# Side-chain replacements in a minibinder against a Pedobacter phosphohydrolase

The target is a metal-dependent phosphohydrolase from Pedobacter.

Target sequence: MRTKRQEKLLNFVTVQHGEQKRKYTGEPYTVHLVAVAECAEAHQLILGYEIGLCHDLFEDTACTDAELRTALQEYGYSPNEIDFILQGTWDLTDKFISADYPNFNRKQRKAMEVERLSKINRNSQSVKYCDLIDNTKSIVQHDKGFARVYLAEKANLLSVMNKGDEMLYKEALKNLADS

Starting binder sequence: GETPDDKAHKLFKKLLVEVLLIRDALNEGEIPGVGEEEFKELSAIIEKIIAAIVAAFNYYAALFDRPDDQDSSDSGVSPEEKARLDAMRRHGRR

Computed backbone of the complex, before any changes:
């Protein structure tokens, strides 16, 4: 059951994502956000519910770092909790975007992201495992052609992003094998 | 039905998963009889095996590859909107 501050945060991210839908299912994007948040909380990741809800804010919305900090403060998160949630959210946001790296193609930038993700902290890697598990379900069910590309990208990532929660890592591997 | 390339893709996927689980067991100290020197040697061999399997897996995935405009996430954000959002982040970070 969500706490009061978690309910407020869910409402915040729902507003920020607006009418965004999942690419393959057409579901409201919050379905993905809640699935990741619930996975992270079930595995007792530190502030995992919050990071799961927030993880695509900077990737997919106009929400700024300052706006998220202000919202979290209003909802009763401490300064240390806010810093931790923001770090997790940034860890899960692509860094090597084409605007900053025009001399690199998409494949090269994705490889740079894989290297970066291999070095982010244990908690952030663990939330990423939850993200991979949920995305795999959606993609494999709806786009068999792209599923092969996605599963290869997931396999590449799991081959180097192995410092996260051991139970979740094994679950992500089983999910990959079973897909 | 399922083609020989589909079957190979699935086999390399399962092989990769098994090798990754062995690496995890080695790193967690779950394999008896492995001292520091043996750990370094086994780790190096396992990493070479993983690299080879990943290369094979990527080869079979590429046989069914989609154009570069395919998104690796399940996001519904258009390429145009994504570029706009990325430009906003670039300005704020330097």
């Amino acid at each position: 059951m969500r706490t009061k501050r978690q309910e407020k945060l869910l409402n915040f991210v729902t507003v920020q994502h607006g009418e965004q839908k999942r690419k393959y299912t057409g579901e409201p994007y919050t379905v993905h956000l809640v699935a990741v948040a619930e996975c992270a909380e079930a595995h007792q990741l530190i502030l995992g519910y919050e990071i799961g809800l927030c993880h695509d804010l900077f990737e997919d919305t106009a929400c700024t770092d300052a706006e998220l900090r202000t919202a979290l403060q209003e909802y009763g998160y401490s300064p240390n909790e806010i810093d931790f949630i923001l770090q997790g959210t940034w860890d899960l946001t692509d860094k090597f975007i084409s605007a900053d790296y025009p001399n690199f193609n998409r494949k090269q930038r994705k490889a740079m992201e894989v290297e970066r993700l291999s070095k982010i902290n244990r908690n952030s890697q663990s939330v990423k495992y939850c993200d991979l598990i949920d995305n795999t379900k959606s993609i494999v069910q709806h786009d068999k052609g792209f599923a092969r590309v996605y599963l290869a990208e997931k396999a590449n990532l799991l081959s180097v992003m192995n410092k996260g929660d051991e139970m979740l890592y094994k679950e992500a591997l089983k999910n990959l094998a079973d897909s | 039905g399922e083609t020989p390339d589909d079957k190979a893709h699935k086999l390399f996927k399962k092989l990769l998963v098994e090798v990754l689980l062995i690496r995890d067991a080695l790193n967690e100290g779950e394999i008896p009889g492995v001292g520091e020197e043996e750990f370094k040697e086994l780790s190096a061999i396992i990493e070479k095996i993983i690299a080879a399997i990943v290369a094979a897996f990527n080869y079979y995935a590429a046989l069914f590859d989609r154009p570069d405009d395919q998104d690796s996430s399940d996001s519904g954000v258009s390429p145009e909107e994504k570029a706009r959002l990325d430009a906003m982040r670039r300005h704020g970070r330097r």

All structures and changes in binding are computational predictions, and none has been checked by measurement.

## 1. Candidate D74Q

Should D74Q be made, recognition of the target is expected to continue essentially unaltered. In a binder loop, D74 forms a salt bridge with target R22 and hydrogen bonds with K23, Y24 and S138. Glutamine instead bonds to target N135 and rests against I139, which may offset those losses. The starting design remains the incumbent, the best design so far.

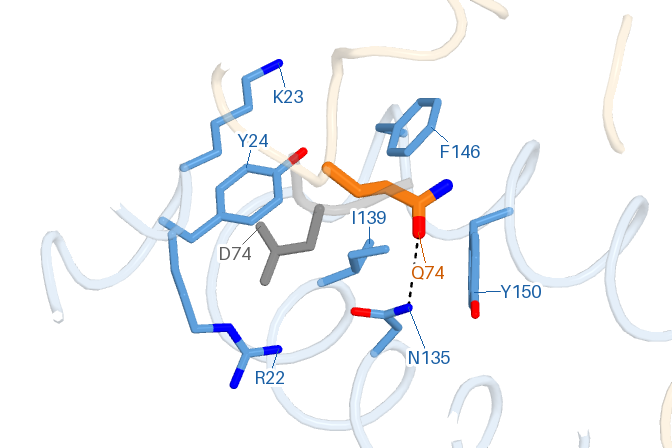
Binder D74Q, with the old side chain in gray, the new one in orange and target residues, including R22, N135 and I139, in blue. Only one of the repeated predictions is pictured each time, with dashes for its possible hydrogen bonds; the text follows the consensus of the predictions, so the two can differ.

## 2. Candidate R93E

With R93E introduced, the predicted affinity holds steady. R93, near the binder's C-terminus, lies against target W90, whereas glutamate finds no lasting partner. That contact appears dispensable, and the incumbent stays.

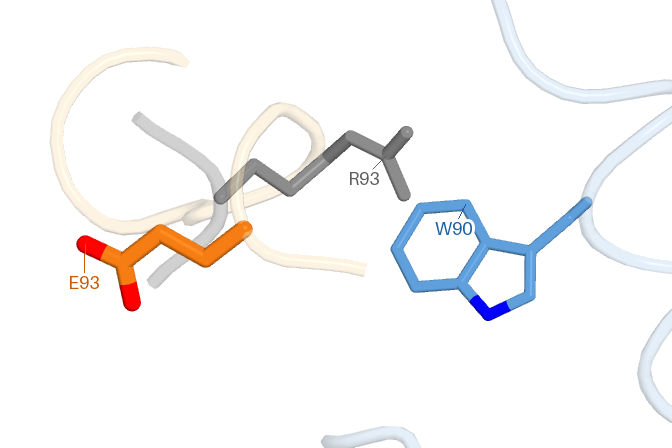
Binder R93E beside target W90.

## 3. Candidate D74L

Modelled engagement of the target by the D74L variant persists largely unchanged. Leucine keeps the backbone hydrogen bond to target K23 but trades the aspartate's other interactions for packing against N135, I139, F146 and Y150. Nonpolar contact seems to compensate for polar bonding without surpassing it, and the replacement is not kept.

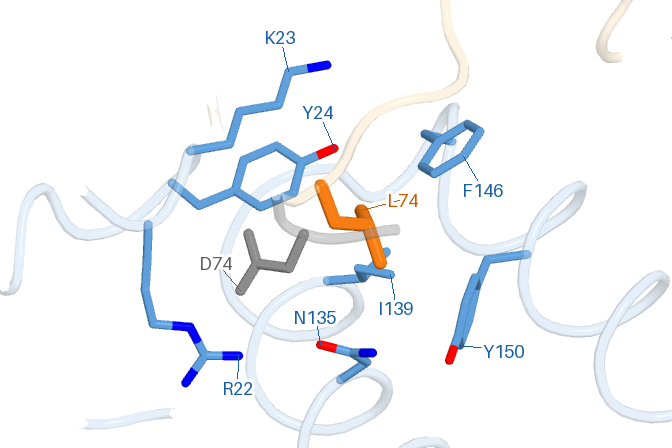
Binder D74L among target K23, N135, I139, F146 and Y150.

## 4. Candidate R90K

Should R90K be made, recognition is predicted to remain much the same. In the binder's third helix, lysine gives up the arginine's salt bridge to target D100 and bonds to the backbone of A99. Elsewhere, binder D24 and E30 pair with target K170. The changes may balance, and the incumbent stands.

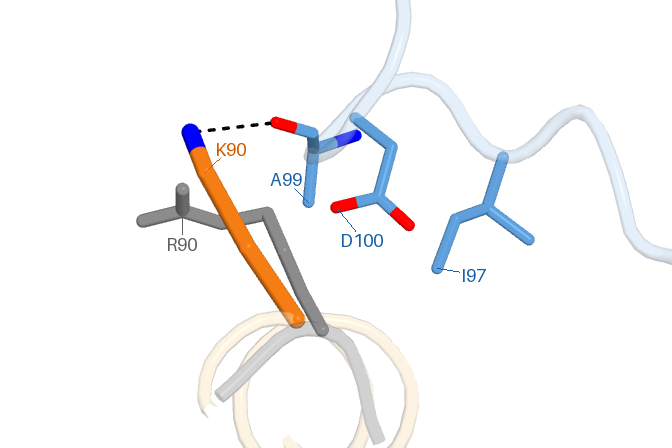
Binder R90K near target A99 and D100.

## 5. Candidate V17I

With V17I introduced, the computed affinity falls. Both side chains reach from the binder's first helix to target L173, L176 and A177, so these contacts do not explain the decline. Binder K13 loses target A177 and binder Q70 loses target F146, possibly because the added bulk shifts the fit. V17 is retained.

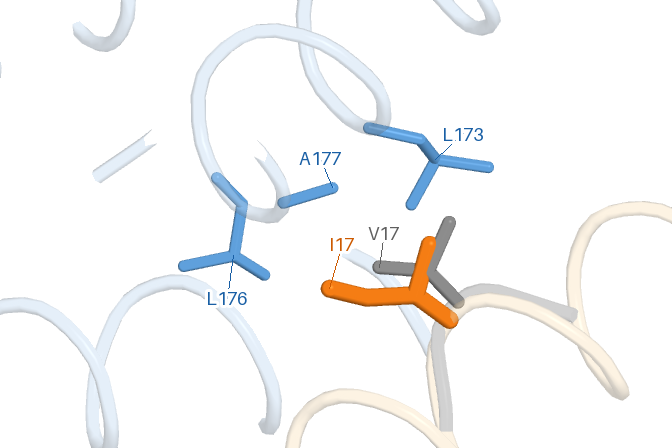
Binder V17I facing target L173, L176 and A177.

## 6. Candidate F57I

Engagement of the target by the F57I variant is predicted to intensify. In the binder's second helix, phenylalanine touches target L151, A152 and A155, while isoleucine keeps only the alanines. Binder D68 also reaches target R106. A smaller aliphatic group may sit more comfortably against this alanine surface. The candidate becomes the incumbent.

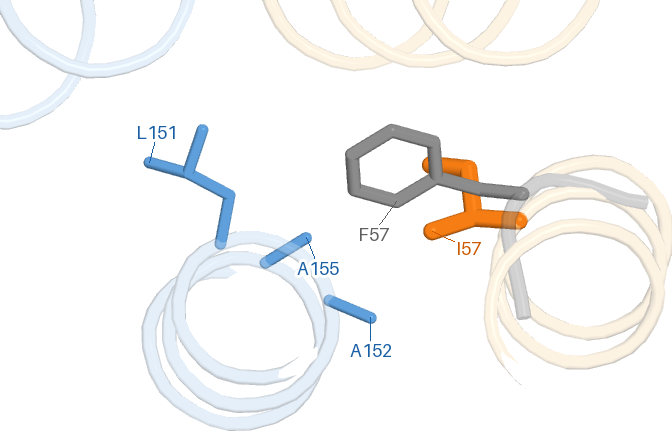
Binder F57I against target L151, A152 and A155.

## 7. Candidate L20N

Should L20N be made, recognition is expected to deteriorate sharply. L20, in the binder's first helix, covers target S159 and L173. Asparagine still touches L173 and bonds to target Y169, but binder V17 and L21 lose target L176 and L173, respectively. A polar amide probably disrupts this hydrophobic patch more than its hydrogen bond can repay. L20 is retained.

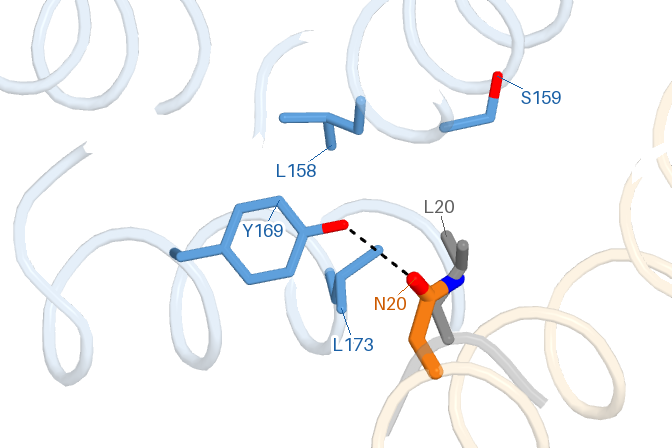
Binder L20N with target S159, Y169 and L173.

## 8. Candidate D74Q on the F57I background

With D74Q introduced into the current incumbent, the predicted affinity stays level. The salt bridge to target R22 disappears again, although this time the residue keeps contact with K23, Y24 and S138 while adding N135 and I139. A negative charge seems unnecessary here. The incumbent is unchanged.

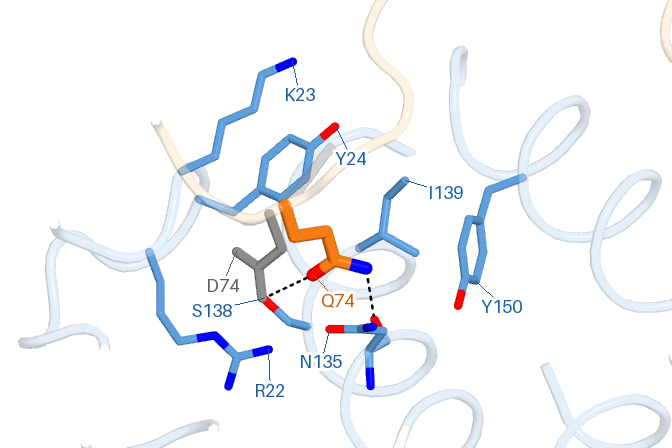
Binder D74Q among target R22, K23, Y24, N135, S138 and I139.

## 9. Candidate R23K

Computed engagement by the R23K variant persists at about the same level. Arginine in the binder's first helix donates a hydrogen bond to the backbone of target S159, while the shorter lysine only grazes S159 and N162. The bond apparently contributes little, and the replacement is set aside.

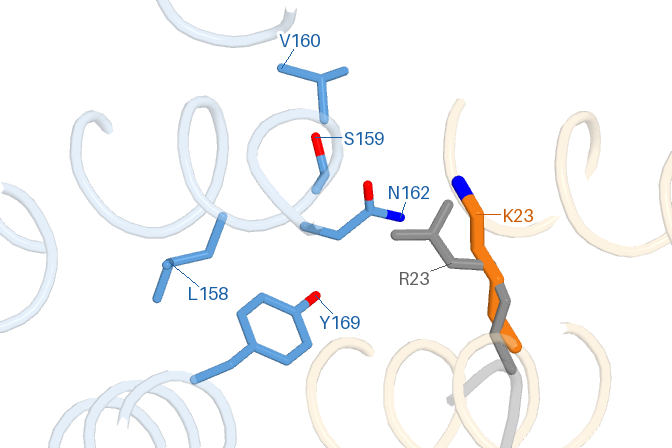
Binder R23K near target S159 and N162.

## 10. Candidate V17M with R23V

Should V17M and R23V both be made, recognition is predicted to deteriorate greatly. Methionine keeps target L173 and A177 but exchanges L176 for K174, and valine at binder position 23 loses the bond to target S159. The earlier V17I and R23K results point toward excess bulk at position 17, but neither replacement is tested alone. Both are dropped.

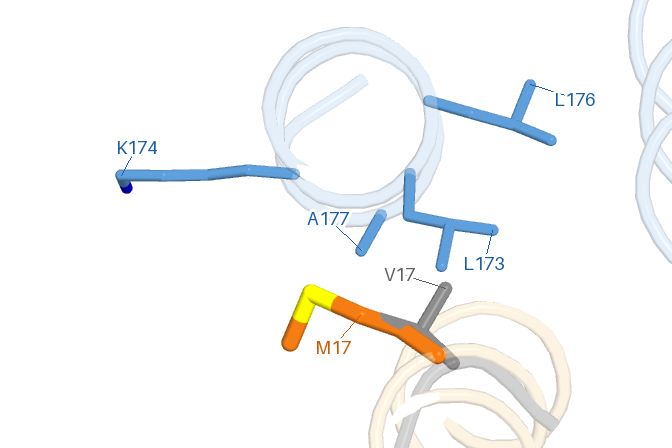
Binder V17M with target L173, K174, L176 and A177.

## 11. Candidate K13R

With K13R introduced, the modelled affinity rises. In the binder's first helix, arginine preserves the lysine's packing against target L151 and L176 and its bond to the S179 backbone, and adds a bond to the L176 backbone. The guanidinium group plausibly suits the carbonyls exposed where this target helix ends. Binder K10 and K14 also engage target D178. K13R joins F57I in the incumbent.

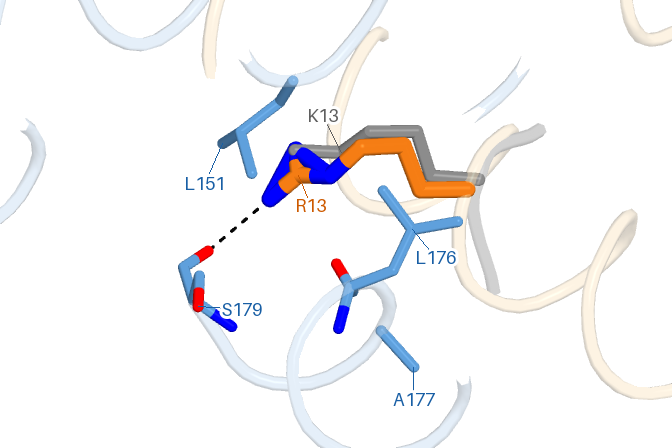
Binder K13R beside target L151, L176 and S179.

## 12. Candidate D24L with D86R

Engagement by the variant carrying D24L and D86R is expected to intensify. In the binder's first helix, D24 only brushes target N162 and Y169, whereas leucine lies along E166 and K170. In the third helix, binder R86 keeps the contact with target I97 and adds a hydrogen bond to the D94 backbone. Each replacement removes a negative charge near acidic target residues, which may help, though their contributions cannot be separated. Both enter the incumbent.

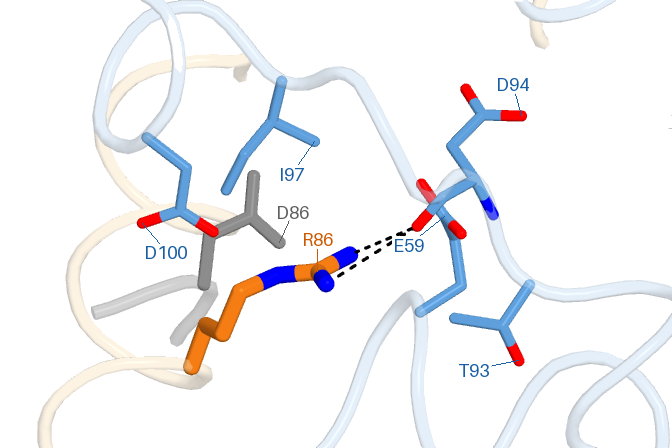
Binder D86R near target E59, D94 and I97.

## 13. Candidate H9F with F64E

Should H9F and F64E be made, predicted recognition continues much as before. At position 9 of the binder's first helix, phenylalanine loses the histidine's bond to the target R148 backbone and gains contact with A152. In the binder loop, E64 leaves target G145 and F146, stays against V149 and forms a salt bridge with R148. Gains and losses may cancel, and neither replacement is kept.

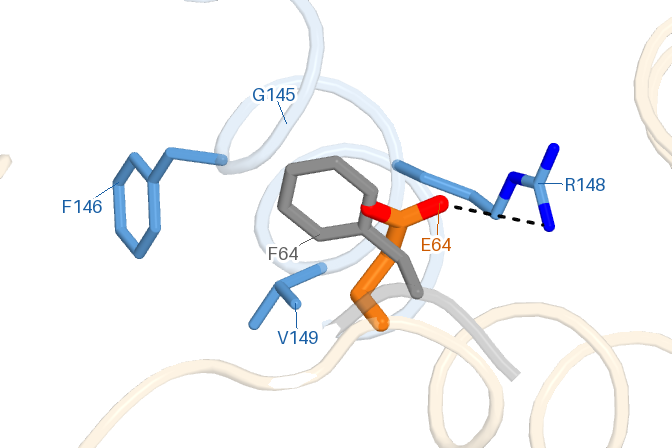
Binder F64E with target G145, F146, R148 and V149.

## 14. Candidate F64V with R66V

With F64V and R66V introduced, the computed affinity rises. Binder V64 exchanges target G145 and F146 for R148 while keeping V149. Binder R66 has no stable partner, but valine in its place meets target V149, as binder A61 now does. A compact hydrophobic cluster may explain the gain, which cannot be assigned to either valine alone. The pair is carried forward.

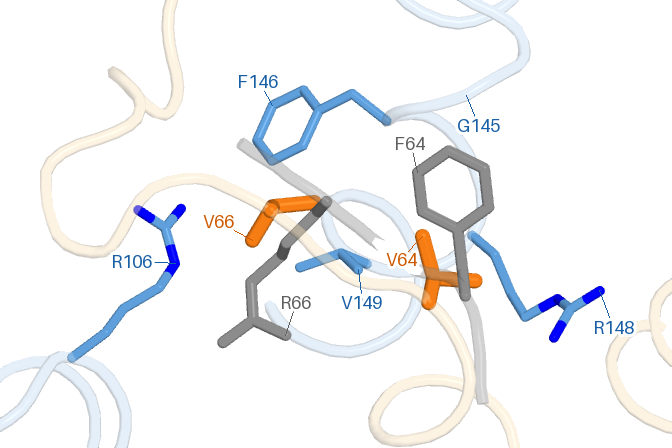
Binder F64V and R66V around target F146, R148 and V149.

## 15. Candidate L16F with E30D

Modelled engagement by the variant carrying L16F and E30D persists without clear change. In the binder's first helix, phenylalanine extends the leucine's contact with target A155 to S159 and L176, but binder L20 loses S159. In the following loop, the shorter D30 withdraws a negative charge from target E166. Packing seems to be redistributed with little net benefit, and the incumbent stays.

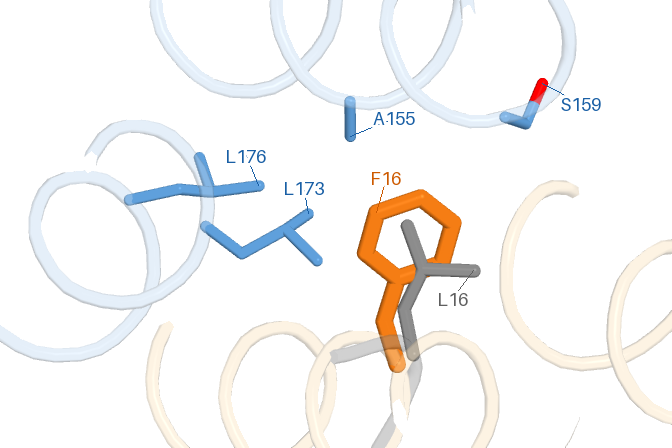
Binder L16F facing target A155, S159 and L176.

## Final design and predicted preferences of the target

Candidate 14 is the best design, carrying K13R, D24L, F57I, F64V, R66V and D86R. Its predicted binding is far better than that of the starting design, and its interface is modelled with confidence.

Final binder sequence: GETPDDKAHKLFRKLLVEVLLIRLALNEGEIPGVGEEEFKELSAIIEKIIAAIVAAINYYAALVDVPDDQDSSDSGVSPEEKARLRAMRRHGRR

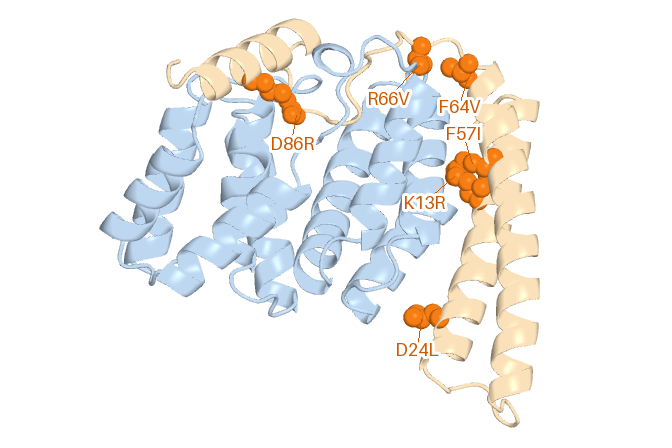
The final complex, with the target in pale blue, the binder in pale orange and side chains that differ from the start as orange spheres.

The predictions favor a closely fitted hydrophobic face on the binder's first helix, with V17 and L20 against the target patch around L173, and arginine at position 13 bonding to the target backbone at L176 and S179. Isoleucine is preferred to phenylalanine at binder position 57, opposite target A152 and A155. Valines at binder positions 64 and 66, around target V149, are favored as a pair, as are binder L24 and R86.

Binder position 74 is well embedded yet accepts aspartate, glutamine or leucine, and R23K, R90K and R93E make little predicted difference. The predictions argue against a polar residue such as asparagine at position 20 and, more tentatively, against side chains larger than valine at position 17.